# Substitutions in a minibinder against Durocryptodira alkaline phosphatase

The binder covers a mostly helical surface of alkaline phosphatase from Durocryptodira, together with a neighboring stretch of strand and loop. The target sequence may represent a single domain.

Target: MSFFCCCHCLSATPGEREALTAHYPKRPCRDIGSDVFSKEGTLTMKLVNVLKIDTPFSDIAETFNKQHGDHWAMKEAIQRLKEVSGCAPTNSLAACIENIKQEHGACNVQVHMEGYRFSLVAEEKEVPEKLEQAQRQVGELNHATKCVIATEMKFQEMVRSVLQRQSQLEETVKAENPEYLDQVRLEVNLRENFQKVSLAKDLSKQYGEDASRVLKEMAQLAGLTL

Starting 83-residue minibinder: GPDLANMTPKEMFAEAQRQLEIYGDEIGLMTKDDMREIMKDPDDPENQLIFYMFLIKIYKFTPEKFLIFEPTSPAEMMDMFLN

The predicted pose of the binder on its target:
Amino acid sequence: MSFFCCCHCLSATPGEREALTAHYPKRPCRDIGSDVFSKEGTLTMKLVNVLKIDTPFSDIAETFNKQHGDHWAMKEAIQRLKEVSGCAPTNSLAACIENIKQEHGACNVQVHMEGYRFSLVAEEKEVPEKLEQAQRQVGELNHATKCVIATEMKFQEMVRSVLQRQSQLEETVKAENPEYLDQVRLEVNLRENFQKVSLAKDLSKQYGEDASRVLKEMAQLAGLTL
Amino acid sequence: GPDLANMTPKEMFAEAQRQLEIYGDEIGLMTKDDMREIMKDPDDPENQLIFYMFLIKIYKFTPEKFLIFEPTSPAEMMDMFLN
């Protein structure tokens, strides 16, 4: 788990990544990740001892943790592509692809886009090993990017379902736990779960926006106007 | 019914939208396990149509979201959304 959010936020300019989320007000130093994740770096939910409630919340946490992993895989694929292209971590994805094109100019390297499936293609059937590695990293990036978006769609639907039923779930916890002290404790647990869901919902949207930016950047490199 | 075997993925998605006018309630009752059972044969065009209906009804796919996944194989989409 990365614990550099405060330092990273302080070094980040609001105009780079954050401008793409302008309809959701964002503070550059917001530490959403630490509010959602446990010490072990995963989202976990409190038990309310009602199986039909605990199961959906467990599924929500598992799905969010998968999206978080997908997002991490996307970032790692970008980093590995930068390493293969000889780029600094601060270079843009576009700059790194241009370096690859220049280094392998004889191969006539292009970004190919079929719908939103993107790949790095060369005219030659046999390519240098370094270019082949770059092609694999772009393929991994495409896969990870789509996974982030797919998992986001699953997660957001699961979240909508429980948020729409919040009052019903609160009543169910009361009804199933008549002992007063248990009831109070479990109602607090449910409230905490809803708070975690709300924060995870916002972070999930940010992951999806990051993936969408990758798609847009690759489309521009392919000569498309998305 | 329509000739599903000759449809492009975009045409099949549009057909799924139309079929939901008839089968929407039935699709809305399906679980992921139900859909996994159907997608044991992911190359069957009728199963693909049912899967697209499931994506629209359950996961609220719009045409724009579908375009992100259009070239993705049915088996890969099944893995992304059903597992």

All structures and effects on binding in this ranked series of variants are computed, and none has been checked by experiment.

## Step 1: Lys65Met/Ile68Pro

Lys65Met/Ile68Pro, in binder helix 4, gives a large predicted loss against the starting design. Originally, Lys65 rests on target Met153, and Ile68 on target Tyr116, Ile149 and Leu215. The variant cannot be placed reliably. Proline may disrupt the helix, but its effect is not isolated.

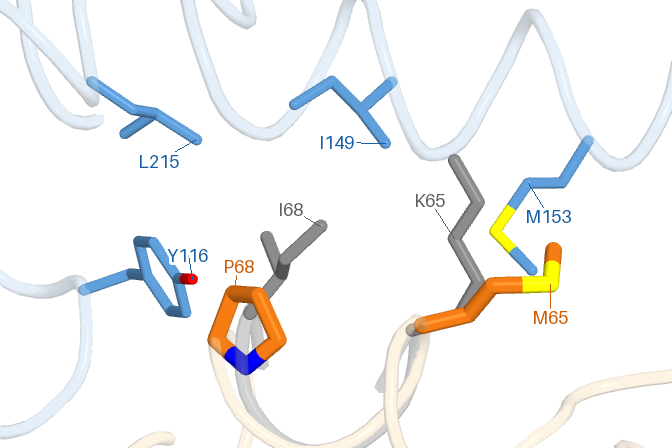
Lys65Met/Ile68Pro overlaid on the earlier pose, with old side chains gray, new ones orange, and target Tyr116, Ile149, Met153 and Leu215 blue. Dashes in these pictures mark polar contacts in a single prediction; the text counts only contacts that most of the models share.

## Step 2: Lys32Glu

Lys32Glu, in helix 2, is expected to enhance affinity and is carried forward. The lysine has no stable partner on the target, whereas glutamate forms a salt bridge with target Lys154. Charge complementarity is the likely reason, although contacts also rearrange around binder Lys60, Leu67 and Ile68.

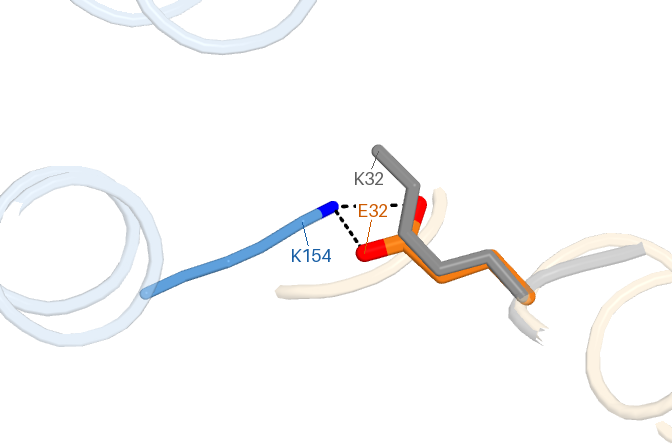
Lys32Glu beside target Lys154, with the old binder overlaid on the new pose.

## Step 3: Tyr59Phe/Ile68Thr

By the score, Tyr59Phe/Ile68Thr is inferior to the best design so far. In helix 3, Phe59 still lies against target Lys154. Thr68 keeps the backbone hydrogen bond and packing with target Tyr116 and also touches Gly115. These largely preserved contacts do not explain the loss.

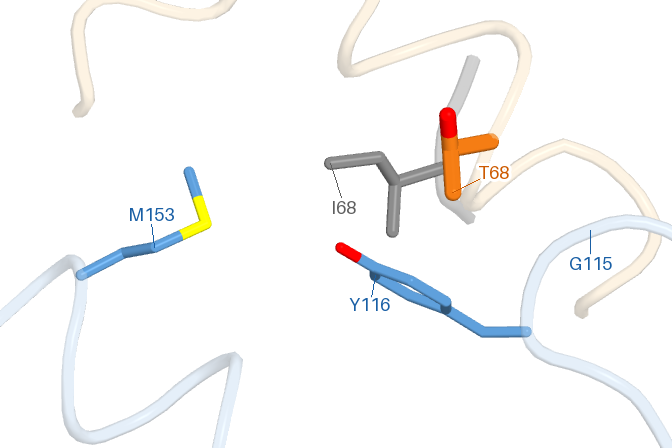
Ile68Thr with target Gly115, Tyr116 and Met153.

## Step 4: Phe61Tyr

The loop substitution Phe61Tyr brings a predicted loss. Either ring sits against target Met153, so the contacts offer no clear cause. The added hydroxyl may be costly to bury beside a nonpolar side chain.

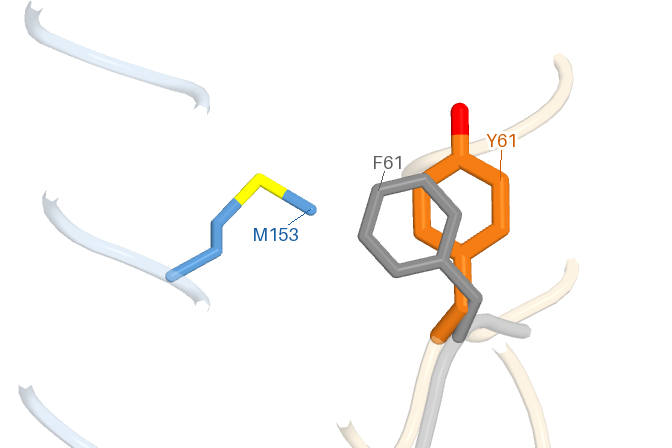
Phe61Tyr next to target Met153.

## Step 5: Leu29Asn/Lys60Gly

Leu29Asn/Lys60Gly yields a predicted gain, and both substitutions are kept. Position 29, in helix 1, makes no lasting target contact either way, while loop position 60 gives up its packing against target Glu157. Elsewhere, binder Ile68 trades target Tyr116 for Ile149, and binder Phe69 and Phe81 settle against target Lys146 and Lys154, respectively. The benefit may be indirect and cannot be assigned to either substitution.

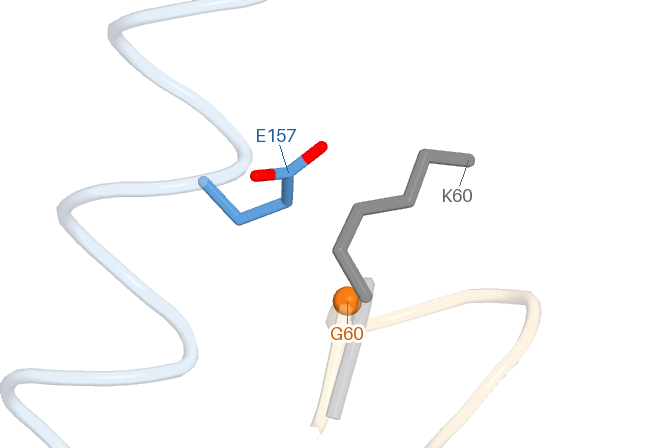
Lys60Gly near target Glu157.

## Step 6: Lys65Asn/Pro71Asp

Lys65Asn/Pro71Asp is expected to reduce affinity. Asn65 stays against target Met153. Loop residue Pro71 lies on target Glu114 and Arg117, whereas Asp71 hydrogen-bonds with Arg117 and forms a salt bridge with target Lys146. These polar links may not repay the loss of proline's packing and rigidity, or the shorter side chain at 65 may be responsible.

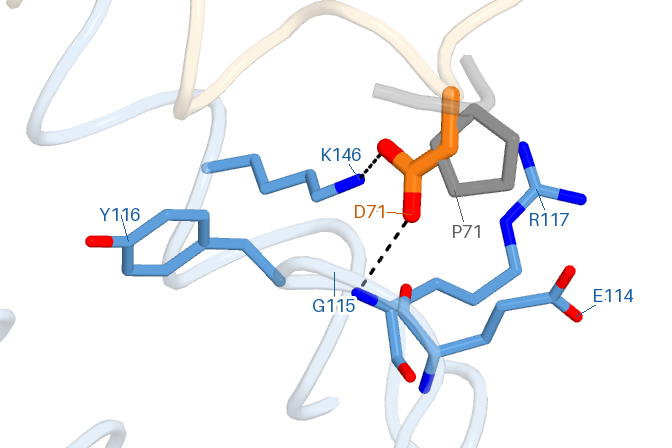
Pro71Asp among target Glu114, Tyr116, Arg117 and Lys146.

## Step 7: Glu32Gly/Phe69Met

A large predicted loss follows Glu32Gly/Phe69Met, and no dependable binding mode emerges. Glycine removes the salt bridge to target Lys154 and may loosen helix 2. Methionine replaces a helix 4 ring that spans target Lys146, Ile149, Ala150 and Met153. Either change could account for the result.

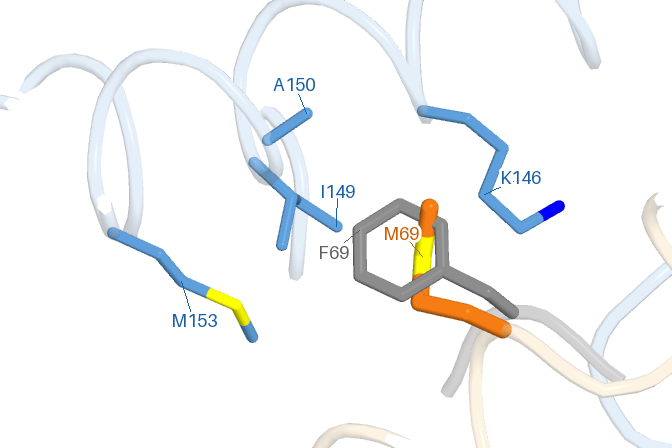
Phe69Met overlaid on the earlier pose, with target Lys146, Ile149, Ala150 and Met153.

## Step 8: Glu32Lys/Phe61Asp

Glu32Lys/Phe61Asp is far inferior by the score. Position 32 loses its salt bridge to target Lys154, and position 61 no longer reaches target Met153. Undoing step 2 probably explains part of the drop, and a carboxylate is a poor replacement for a ring beside methionine.

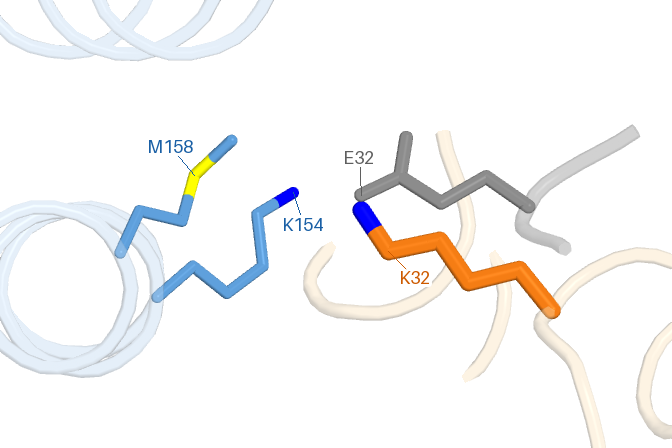
Glu32Lys with target Lys154 and Met158.

## Step 9: Met80Lys

Met80Lys, in helix 5, is expected to reduce affinity sharply. Methionine nestles against target His143, Lys146 and Cys147, while the lysine variant has no well-defined placement. Lysine probably sacrifices nonpolar packing and brings a repelling charge toward target Lys146.

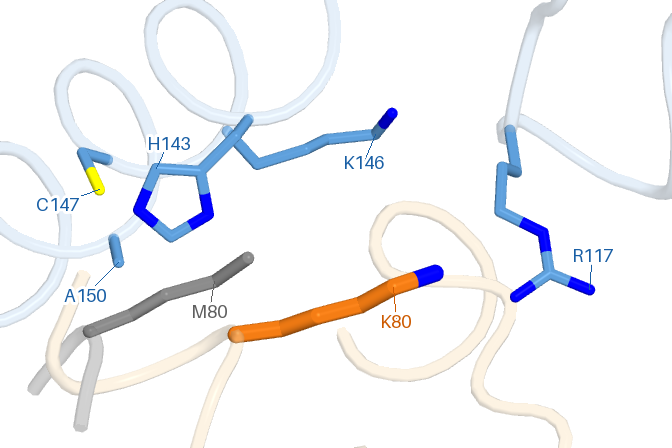
Met80Lys overlaid on the earlier pose, near target His143, Lys146 and Cys147.

## Step 10: Ile68Lys/Phe69Tyr

With Ile68Lys/Phe69Tyr, the predicted loss is large and the binder shifts on the target. Lys68 leaves target Ile149 and only grazes Tyr116. Tyr69 meets target Tyr116 and Met153 but abandons Lys146, Ile149 and Ala150. Added polarity seems to suit this largely nonpolar patch poorly, though the share of each substitution is unknown.

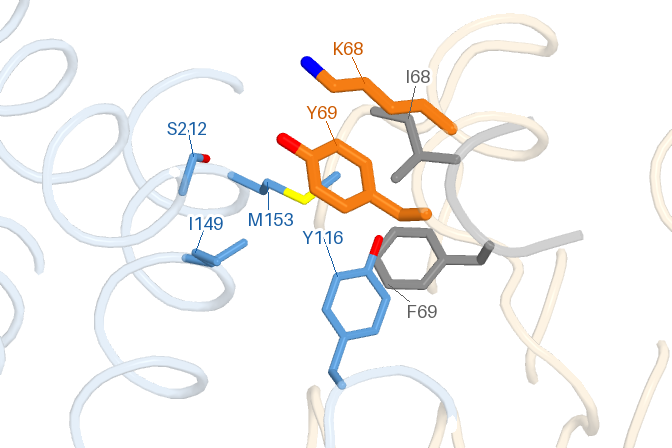
Ile68Lys/Phe69Tyr with target Tyr116, Ile149, Met153 and Ser212, the old binder overlaid on the new pose.

## Step 11: Phe61Arg/Phe81Leu

Phe61Arg/Phe81Leu is expected to reduce affinity greatly, and the modeled complex becomes uncertain. In the best design so far, Phe61 covers target Met153, while Phe81, in helix 5, lies against target Ala150 and Lys154 and hydrogen-bonds to that lysine through its backbone. Lost aromatic packing at either position is a plausible cause.

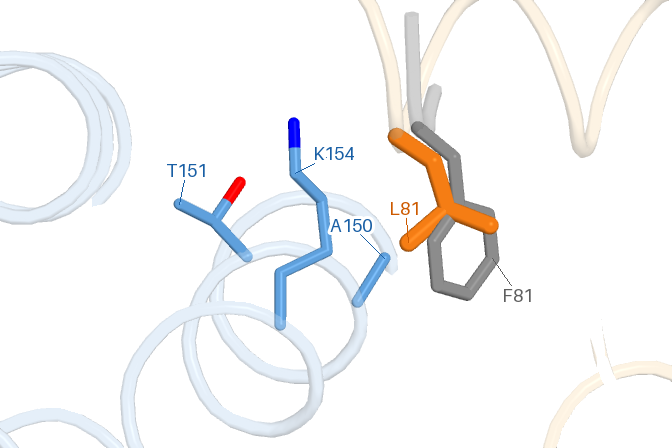
Phe81Leu overlaid on the earlier pose, with target Ala150, Thr151 and Lys154.

## Step 12: Ile68Tyr

On its own, Ile68Tyr is inferior by the score. Isoleucine touches target Ile149, whereas tyrosine leans on target Tyr116 and Met153. A compact, branched hydrophobic side chain may fit here better than a broad ring.

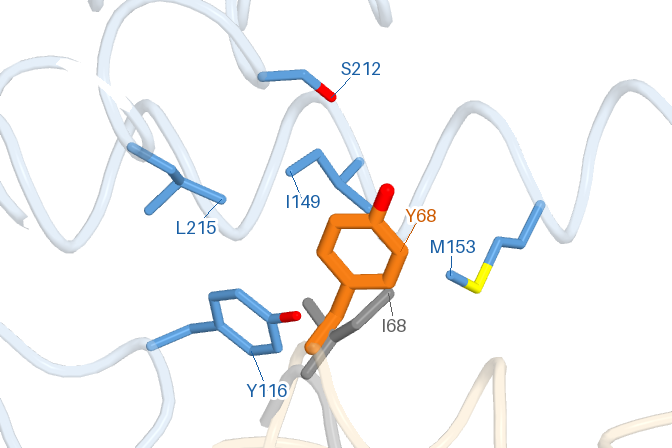
Ile68Tyr among target Tyr116, Ile149, Met153 and Leu215.

## Step 13: Pro63Met/Met80Phe

Pro63Met/Met80Phe produces a large predicted loss and leaves the binder's position in doubt. Pro63 has no persistent target contact but may help shape the start of helix 4. A rigid ring at 80 may not fit against target His143, Lys146 and Cys147 as flexible methionine does. The two effects cannot be separated.

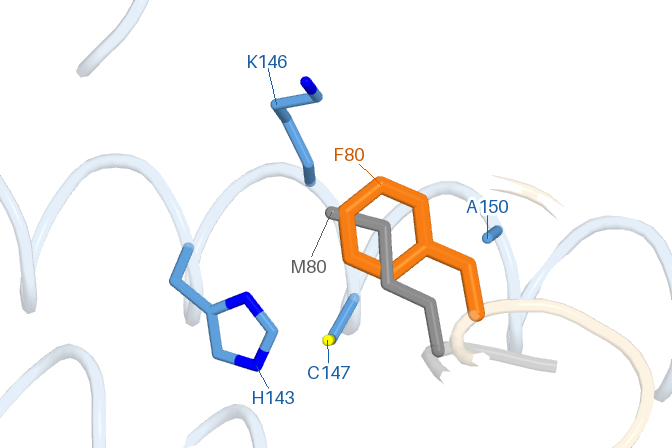
Met80Phe with target His143, Lys146, Cys147 and Ala150.

## Step 14: Phe61Ala/Phe81Gln

By the score, Phe61Ala/Phe81Gln is far inferior, with no trustworthy model of the complex. The rings covering target Met153, Ala150 and Lys154 give way to a small side chain and a polar one. As in step 11, this suggests that at least one of these phenylalanines matters.

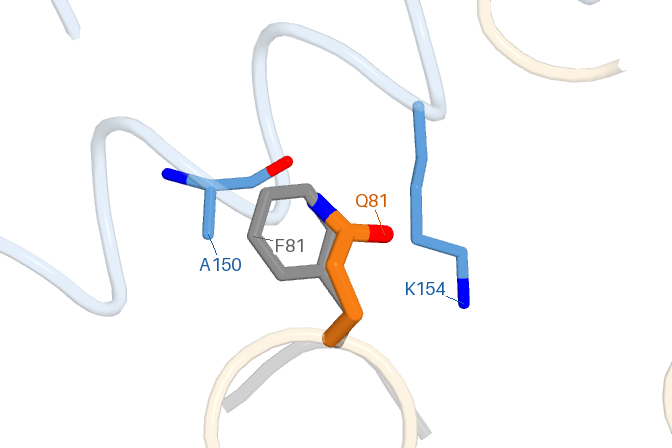
Phe81Gln overlaid on the earlier pose, beside target Ala150 and Lys154.

## Step 15: Gly60Lys/Thr72Asp

Gly60Lys/Thr72Asp gives a large predicted gain, and both substitutions are kept. Neither loop position holds a steady target contact beforehand. Asp72 now forms salt bridges with target Arg117 and Lys146, and the restored Lys60 pairs with target Glu157 despite the like charge of Arg160 nearby. Binder Tyr59 also gains packing against target Glu157 and Met158. Better charge pairing is the likely explanation, but neither substitution is tested alone.

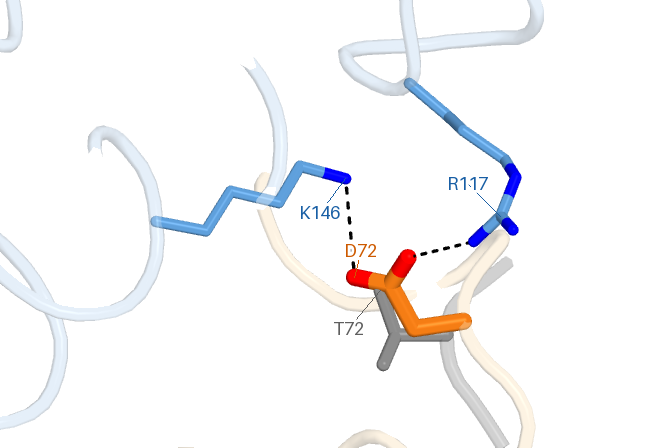
Thr72Asp with target Arg117 and Lys146.

## Leu29Asn/Lys32Glu/Thr72Asp and what the target favors

The step 15 design is the best overall and is far superior to the start by the score, with a confidently modeled interface. Because position 60 is lysine again, its net change is Leu29Asn/Lys32Glu/Thr72Asp.

Final design: GPDLANMTPKEMFAEAQRQLEIYGDEIGNMTEDDMREIMKDPDDPENQLIFYMFLIKIYKFTPEKFLIFEPDSPAEMMDMFLN

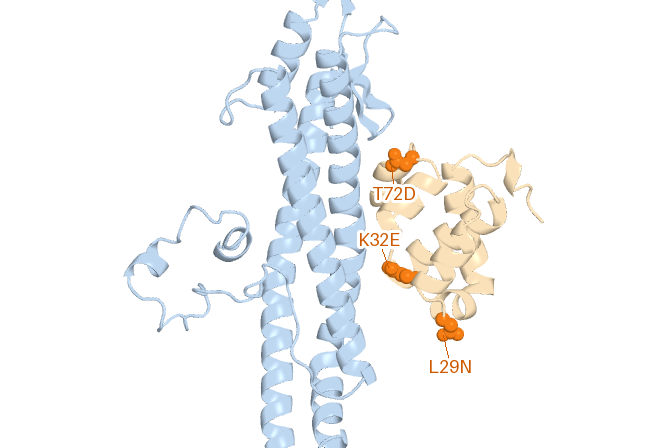
The final complex, with the target pale blue, the binder pale orange and the Leu29Asn/Lys32Glu/Thr72Asp side chains as orange spheres.

The predictions favor a hydrophobic center bordered by complementary charges. In the center, they favor binder Phe61, Phe69 and Phe81 over target Ile149, Ala150 and Met153, with compact Ile68 beside target Tyr116 and flexible Met80 against target Lys146 and Cys147. Single substitutions support the choices at 61, 68 and 80, while the evidence for 69 and 81 comes from pairs.

At the border, they favor acidic binder residues facing basic ones: Glu32 toward target Lys154, and Asp72 toward target Arg117 and Lys146. Binder Tyr59, Lys60 and Pro71 supply further contacts in the best model. The predictions disfavor polar or charged replacements in the center, proline at 68 and lysine at 32. As step 6 shows, a variant can gain a salt bridge and still lose predicted affinity.